The target is a peptidylprolyl isomerase from Iodobacter.

Target sequence: MKILSFLLSLFILASCASTDTRPKQYLVSHIMCTTEQEANQALLRVQAAEPFEDVAKAMSTDPGTKNKGGRIAQWSAADAFSANFANEVKQLNIGQISAKPVKTEFGWHIVRVDAIQ

Starting binder sequence: MIEKLYELAERLAEKYRNKGLEADVDRNGNTKVHMSIGAKIGQYLLTFKNDKVIIARRGKEEPVELEYDENVDIDDLEEKIVEVLEQ

This is the structural model for those sequences.
Amino acid sequence: MKILSFLLSLFILASCASTDTRPKQYLVSHIMCTTEQEANQALLRVQAAEPFEDVAKAMSTDPGTKNKGGRIAQWSAADAFSANFANEVKQLNIGQISAKPVKTEFGWHIVRVDAIQ
Amino acid sequence: MIEKLYELAERLAEKYRNKGLEADVDRNGNTKVHMSIGAKIGQYLLTFKNDKVIIARRGKEEPVELEYDENVDIDDLEEKIVEVLEQ
Repeated sequence: MKILSFLLSLFILASCASTDTRPKQYLVSHIMCTTEQEANQALLRVQAAEPFEDVAKAMSTDPGTKNKGGRIAQWSAADAFSANFANEVKQLNIGQISAKPVKTEFGWHIVRVDAIQ
Repeated sequence: MIEKLYELAERLAEKYRNKGLEADVDRNGNTKVHMSIGAKIGQYLLTFKNDKVIIARRGKEEPVELEYDENVDIDDLEEKIVEVLEQ
């Protein structure tokens, strides 16, 4: 009789562990340009099958990621980014590149989602 | 001129690295220097041109612009930049 009571308590703990309520985390790369025209040129190069990383090294104005091929190193929830950038990240599938430049207070961005967890 | 601005940007980057922040500098030929402060897409982005620095700040739609010419006192410019960043 005592053993049966103990097994019921363990079942309740397992149920709590099954819920994933944490915000999605993203690995993101971007190419940042000063003007929309420059960002459209970067987008055309990537769409013409130039590696995203090479275009970032050639064209990005983001000193923090330019020489890393545009890669933002840390996993981030969407709300860690500026509003327009965050909205674009949430719309992209893994490996997908933004269809047009995204405007922020820092410039114009071509965005790629590298991973979601 | 751009060389003096690059040296100023590296001096500012080192200042904020010593405060524990990420800071990076990239020189775009002889026309611009870009500097970021902060993690990810940064908290601040500074664009140094020959006649002004443009200071973009996360959450602020309008940048701050500080105008200058080739006769600028670099130490005075640094002080003005720090005042903007630390508002």

All structures and binding outcomes described here are computed predictions, not measurements.

## Variant 1

The binder edits are E22->Y/M35->F/Y44->W/R57->K, at residues that only graze the target's Q74, P63, F106 and E105/F106, respectively. The modelled interface deteriorates sharply, and the binder cannot be placed reliably. Three larger aromatic side chains may be too much to accommodate together.

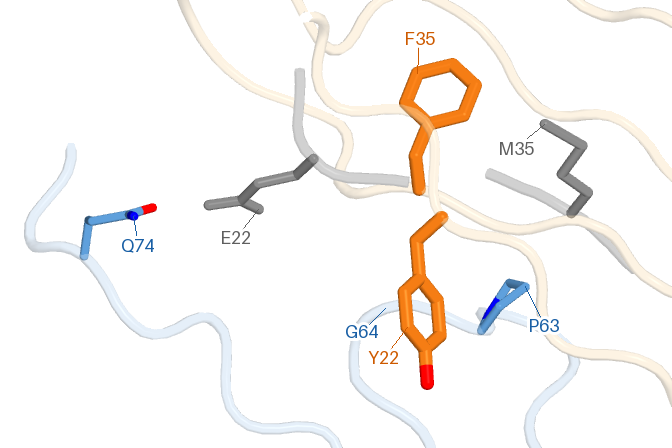
E22->Y/M35->F laid onto the earlier pose near target P63, G64 and Q74, with old side chains gray, new ones orange and target residues blue. Only one of the repeated predictions is pictured each time, with dashes for its possible hydrogen bonds; the description keeps to bonds found in a majority of the models.

## Variant 2

In H34->F/L66->F, binder H34 lies against target T61 and P63, while L66 has no lasting target contact. The variant ranks better and becomes the parent sequence. F34 keeps the same partners, and its nonpolar ring plausibly suits the proline better than histidine does. F66 stays off the interface but could contribute indirectly.

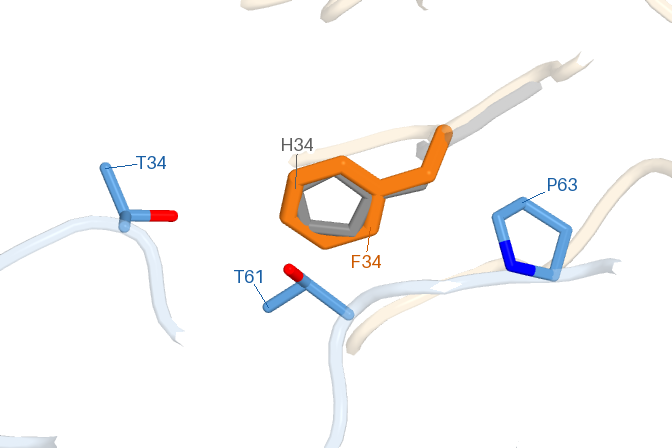
H34->F beside target T34, T61 and P63.

## Variant 3

K40->S/I41->P alters a binder loop. K40 touches target I72 and hydrogen-bonds to S76, and I41 contacts target H30, I72, F85 and F106. The modelled interaction gets stronger, so both edits carry forward. S40 now hydrogen-bonds to target D62, and P41 rests on target F81. A shorter side chain and a stiffer backbone may seat the loop better, despite its fewer partners.

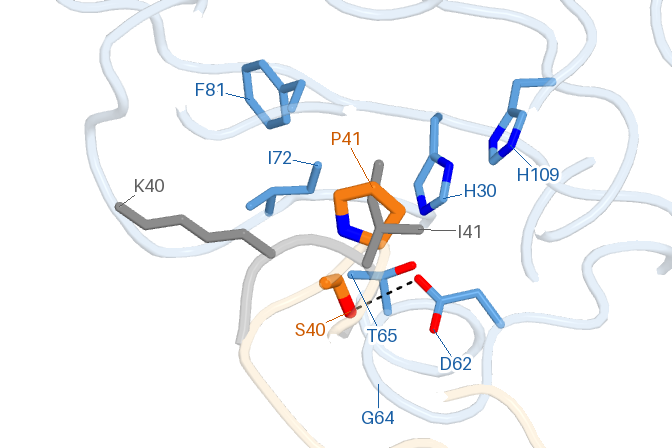
K40->S/I41->P among target H30, D62, I72 and F81.

## Variant 4

The edits are D26->S/F34->Y/L45->N/K60->E. On the target, the old residues meet P63/K66, T61/P63, M32/F106 and, marginally, E105, in that order. This combination ranks worse than the parent sequence. S26 loses target K66 and N45 loses target M32, while the other contacts persist. Removing a charge partner and making a hydrophobic contact polar are both plausible costs.

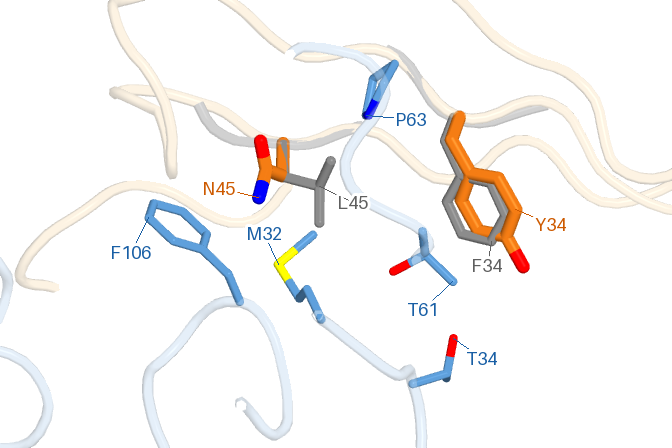
F34->Y/L45->N near target M32, T61, P63 and F106.

## Variant 5

D24->V/S36->E/Y44->F/L45->Y changes the binder's sheet. D24 and S36 sit on target P63, with D24 also reaching G64. L45 contacts target M32 and F106, and Y44 just brushes F106. The variant ranks far worse, with no dependable binding geometry. The larger residues at 36 and 45 may crowd the sheet's contact face.

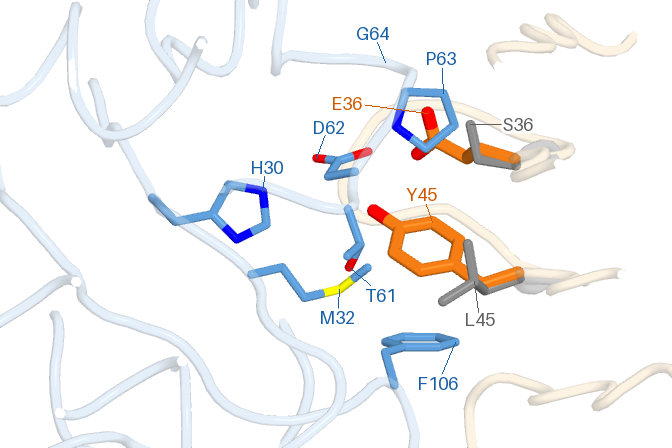
S36->E/L45->Y with target M32, D62, P63 and F106.

## Variant 6

D24->Y/S40->G replaces the binder aspartate at target P63 and G64 and the serine bonded to target D62. The modelled interaction gets weaker. Y24 finds no additional partners, and G40 loses the hydrogen bond, only skimming target I72 and F81. Glycine may also loosen the loop.

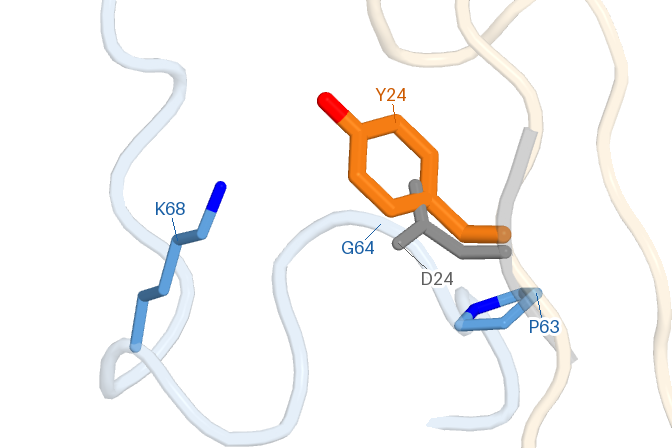
D24->Y near target P63, G64 and K68.

## Variant 7

In D24->E/S36->A, both original binder residues touch target P63, and D24 also touches G64. The modelled interface deteriorates. The new side chains keep the same partners, so the contacts offer no explanation.

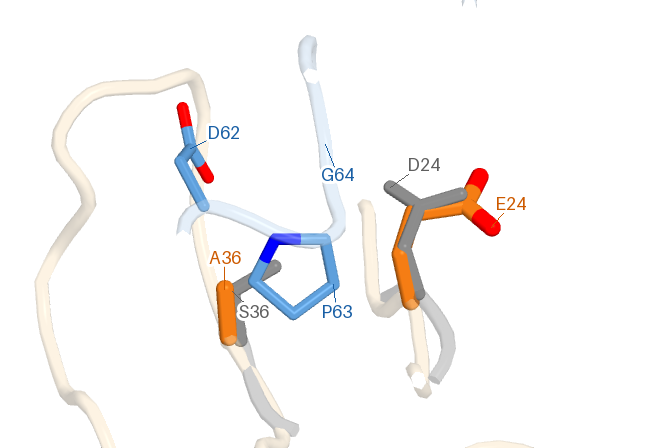
D24->E/S36->A beside target D62, P63 and G64.

## Variant 8

A56->I/R57->I edits neighboring binder residues: A56 rests against target F106, and R57 lies at the fringe of target E105 and F106. The modelled interaction gets much weaker. I56 reaches both of those residues, while I57 only grazes E105. Binder L45 gains target P63, and binder P41 trades target F81 for F106. The shift suggests that extra bulk at 56 displaces the binder.

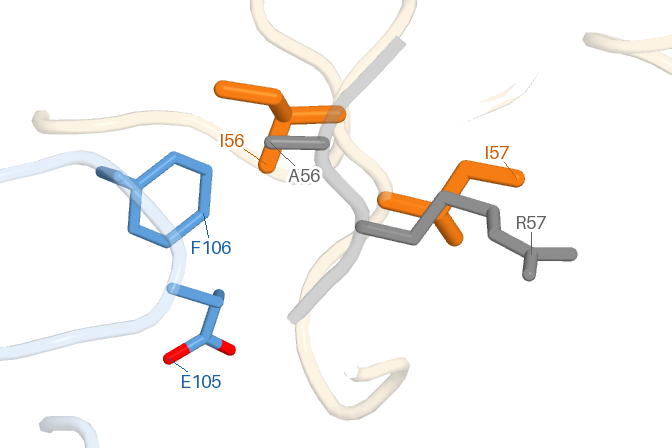
A56->I/R57->I next to target E105 and F106.

## Variant 9

The edits are F34->N/M35->V. Binder F34 covers target T61 and P63, whereas M35 hardly reaches P63. The variant ranks worse. N34 keeps P63 but loses T61, and V35 remains peripheral. A small polar amide probably covers this patch less well than a ring.

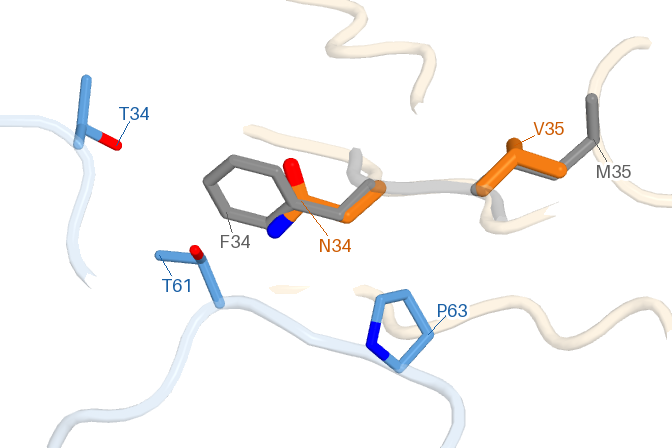
F34->N/M35->V near target T34, T61 and P63.

## Variant 10

D24->Y/P41->I changes the binder residues lying on target P63/G64 and F81, respectively. Compared with the parent sequence, the modelled interaction gets weaker. Y24 keeps its partners and I41 regains target H30, I72, F85 and F106, but binder S40 exchanges its bond to target D62 for contact with F81. Proline may help shape the loop, although the repeated D24->Y could also be responsible.

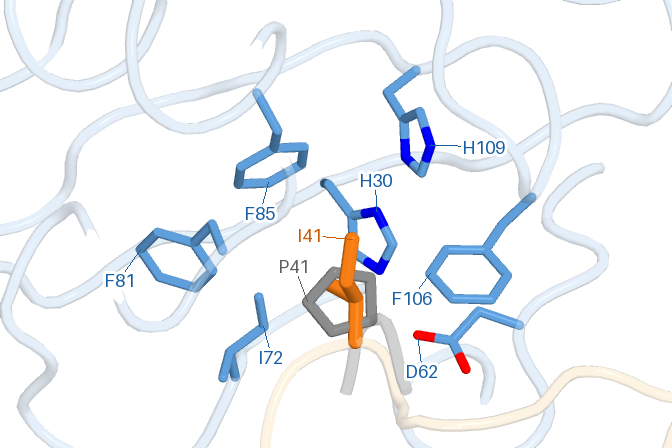
P41->I among target H30, I72, F81, F85 and F106.

## Variant 11

E22->I/S40->T replaces two hydrogen-bonding binder residues, E22 paired with target Q74 and S40 with target D62. The modelled interface deteriorates. I22 loses contact with the target, while T40 keeps its bond and presses against target D62 and T65. Binder P41 gains target F106, and binder R58 bonds to the target's F81 backbone. These gains may not offset the lost Q74 bond or the added methyl group's bulk.

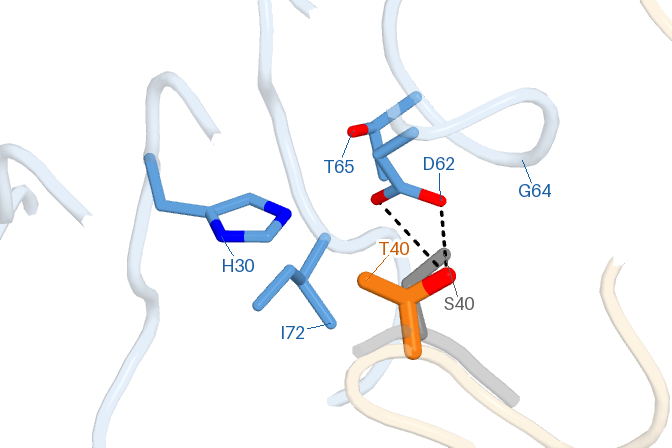
S40->T near target D62, G64, T65 and I72.

## Variant 12

In V25->I/M35->R/S40->R/A56->Q, binder V25 and M35 skirt target P63, S40 bonds to target D62, and A56 touches target F106. The result ranks far worse, and no trustworthy complex emerges. Long side chains at the previously compact positions 40 and 56 may obstruct docking.

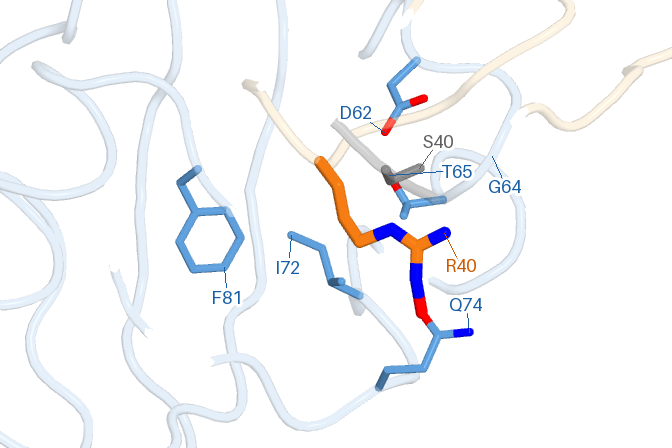
S40->R with target D62, T65, I72 and F81.

## Variant 13

The edits are E22->R/K32->R/A39->G/R58->A. Binder E22 hydrogen-bonds to target Q74, while K32 and A39 lightly touch target T34 and Q74, respectively. Binder R58 bonds to the target's A80 backbone and lies against F106.

The modelled interaction gets much weaker. R32 bonds to target T34, and R22 bonds to the target's G64 backbone but approaches the like-charged K68. G39 loses contact, and A58 scarcely reaches target E105 and F106. Charge repulsion and the loss of R58's contacts probably outweigh the new bonds.

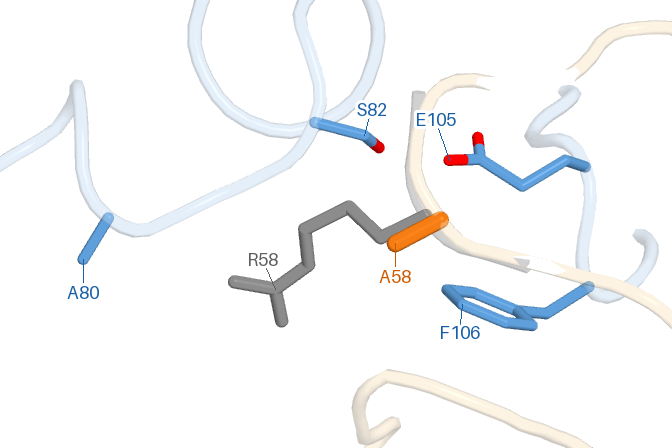
R58->A near target A80, S82, E105 and F106.

## Variant 14

E22->Q/D24->E/L45->V/R58->N changes binder residues that contact target Q74, P63/G64, M32/F106 and A80/F106, in that order. The modelled interface deteriorates severely, leaving the binder's position uncertain. Shortening both 45 and 58 may strip away too much of the packing around target F106.

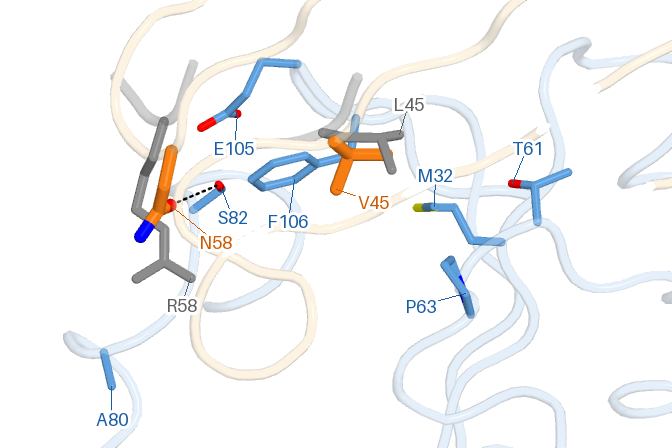
L45->V/R58->N with target M32, P63, A80 and F106.

## Variant 15

M35->L/G42->A/Q43->P/R57->E edits the binder's periphery. M35 grazes target P63, the other three graze target F106, and R57 also brushes target E105. The modelled interface improves, making this the parent sequence.

The new residues remain marginal contacts. Elsewhere, binder D26 forms a salt bridge with target K66, binder P41 gains target I72, and binder S40 loses its bond to target D62. Alanine and proline may stiffen the loop and adjust the fit, though no edit can be credited individually.

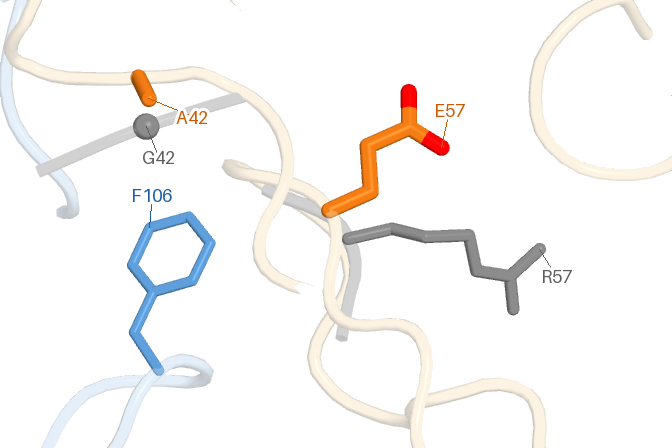
G42->A/R57->E near target F106.

## Variant 16

In P43->R/L45->P/E57->V/R58->K, binder P43 and E57 lie at the edge of target F106, with E57 also near E105. Binder L45 contacts target M32, P63 and F106, and binder R58 contacts target F81, S82 and F106. The variant ranks far worse and yields no credible docked arrangement. Proline at 45 probably disrupts the strand as well as removing a central hydrophobic side chain.

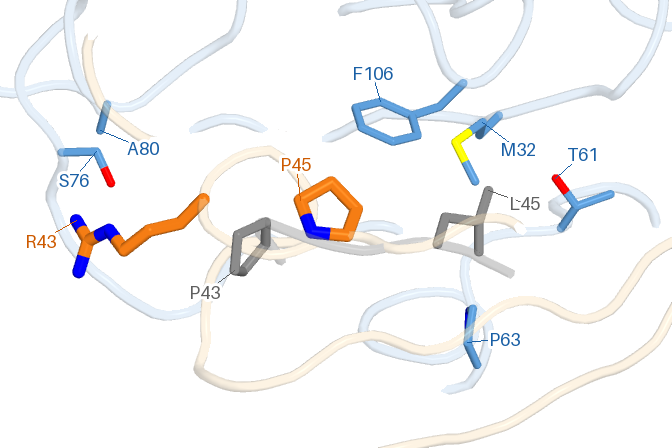
P43->R/L45->P with target M32, P63, A80 and F106.

## Best design and target preferences

Variant 15 is the best overall, combining H34->F/M35->L/K40->S/I41->P/G42->A/Q43->P/R57->E/L66->F. It ranks far better than the starting binder, and its interface is predicted with confidence.

Final binder sequence: MIEKLYELAERLAEKYRNKGLEADVDRNGNTKVFLSIGASPAPYLLTFKNDKVIIAERGKEEPVEFEYDENVDIDDLEEKIVEVLEQ

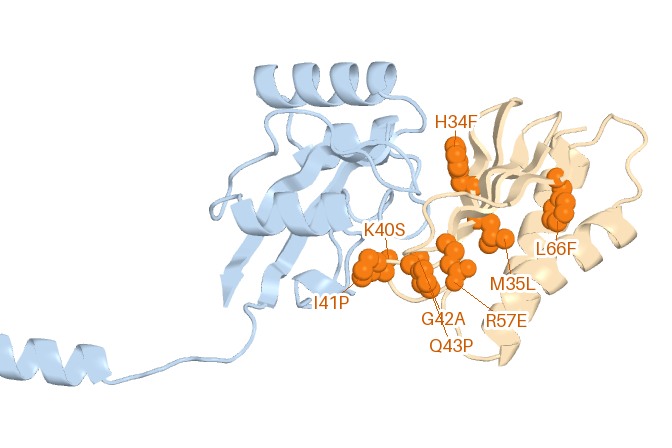
The final complex, with the target pale blue, the binder pale orange and side chains that differ from the start as orange spheres.

The predictions favor a binder sheet that covers target P63 and F106. Around P63, they favor a nonpolar ring at binder 34, serine at 36, and aspartates at 24 and 26, the latter pairing with target K66. Binder L45 spans target M32, P63 and F106. Target F106 also takes a small A56 and the long R58, which reaches target F81 and S82, while the backbone of binder G59 bonds to target E105. In the binder loop, the favored residues are a small S40 and a rigid P41 against target I72 and F81.

Since edits always come in groups, preferences at single positions remain inferences. The predictions favor avoiding extra bulk at binder 36, 40 and 56, polar or strand-breaking residues at 45, shorter side chains at 58, and positive charge near target K68. Added contacts alone do not ensure a stronger modelled interaction.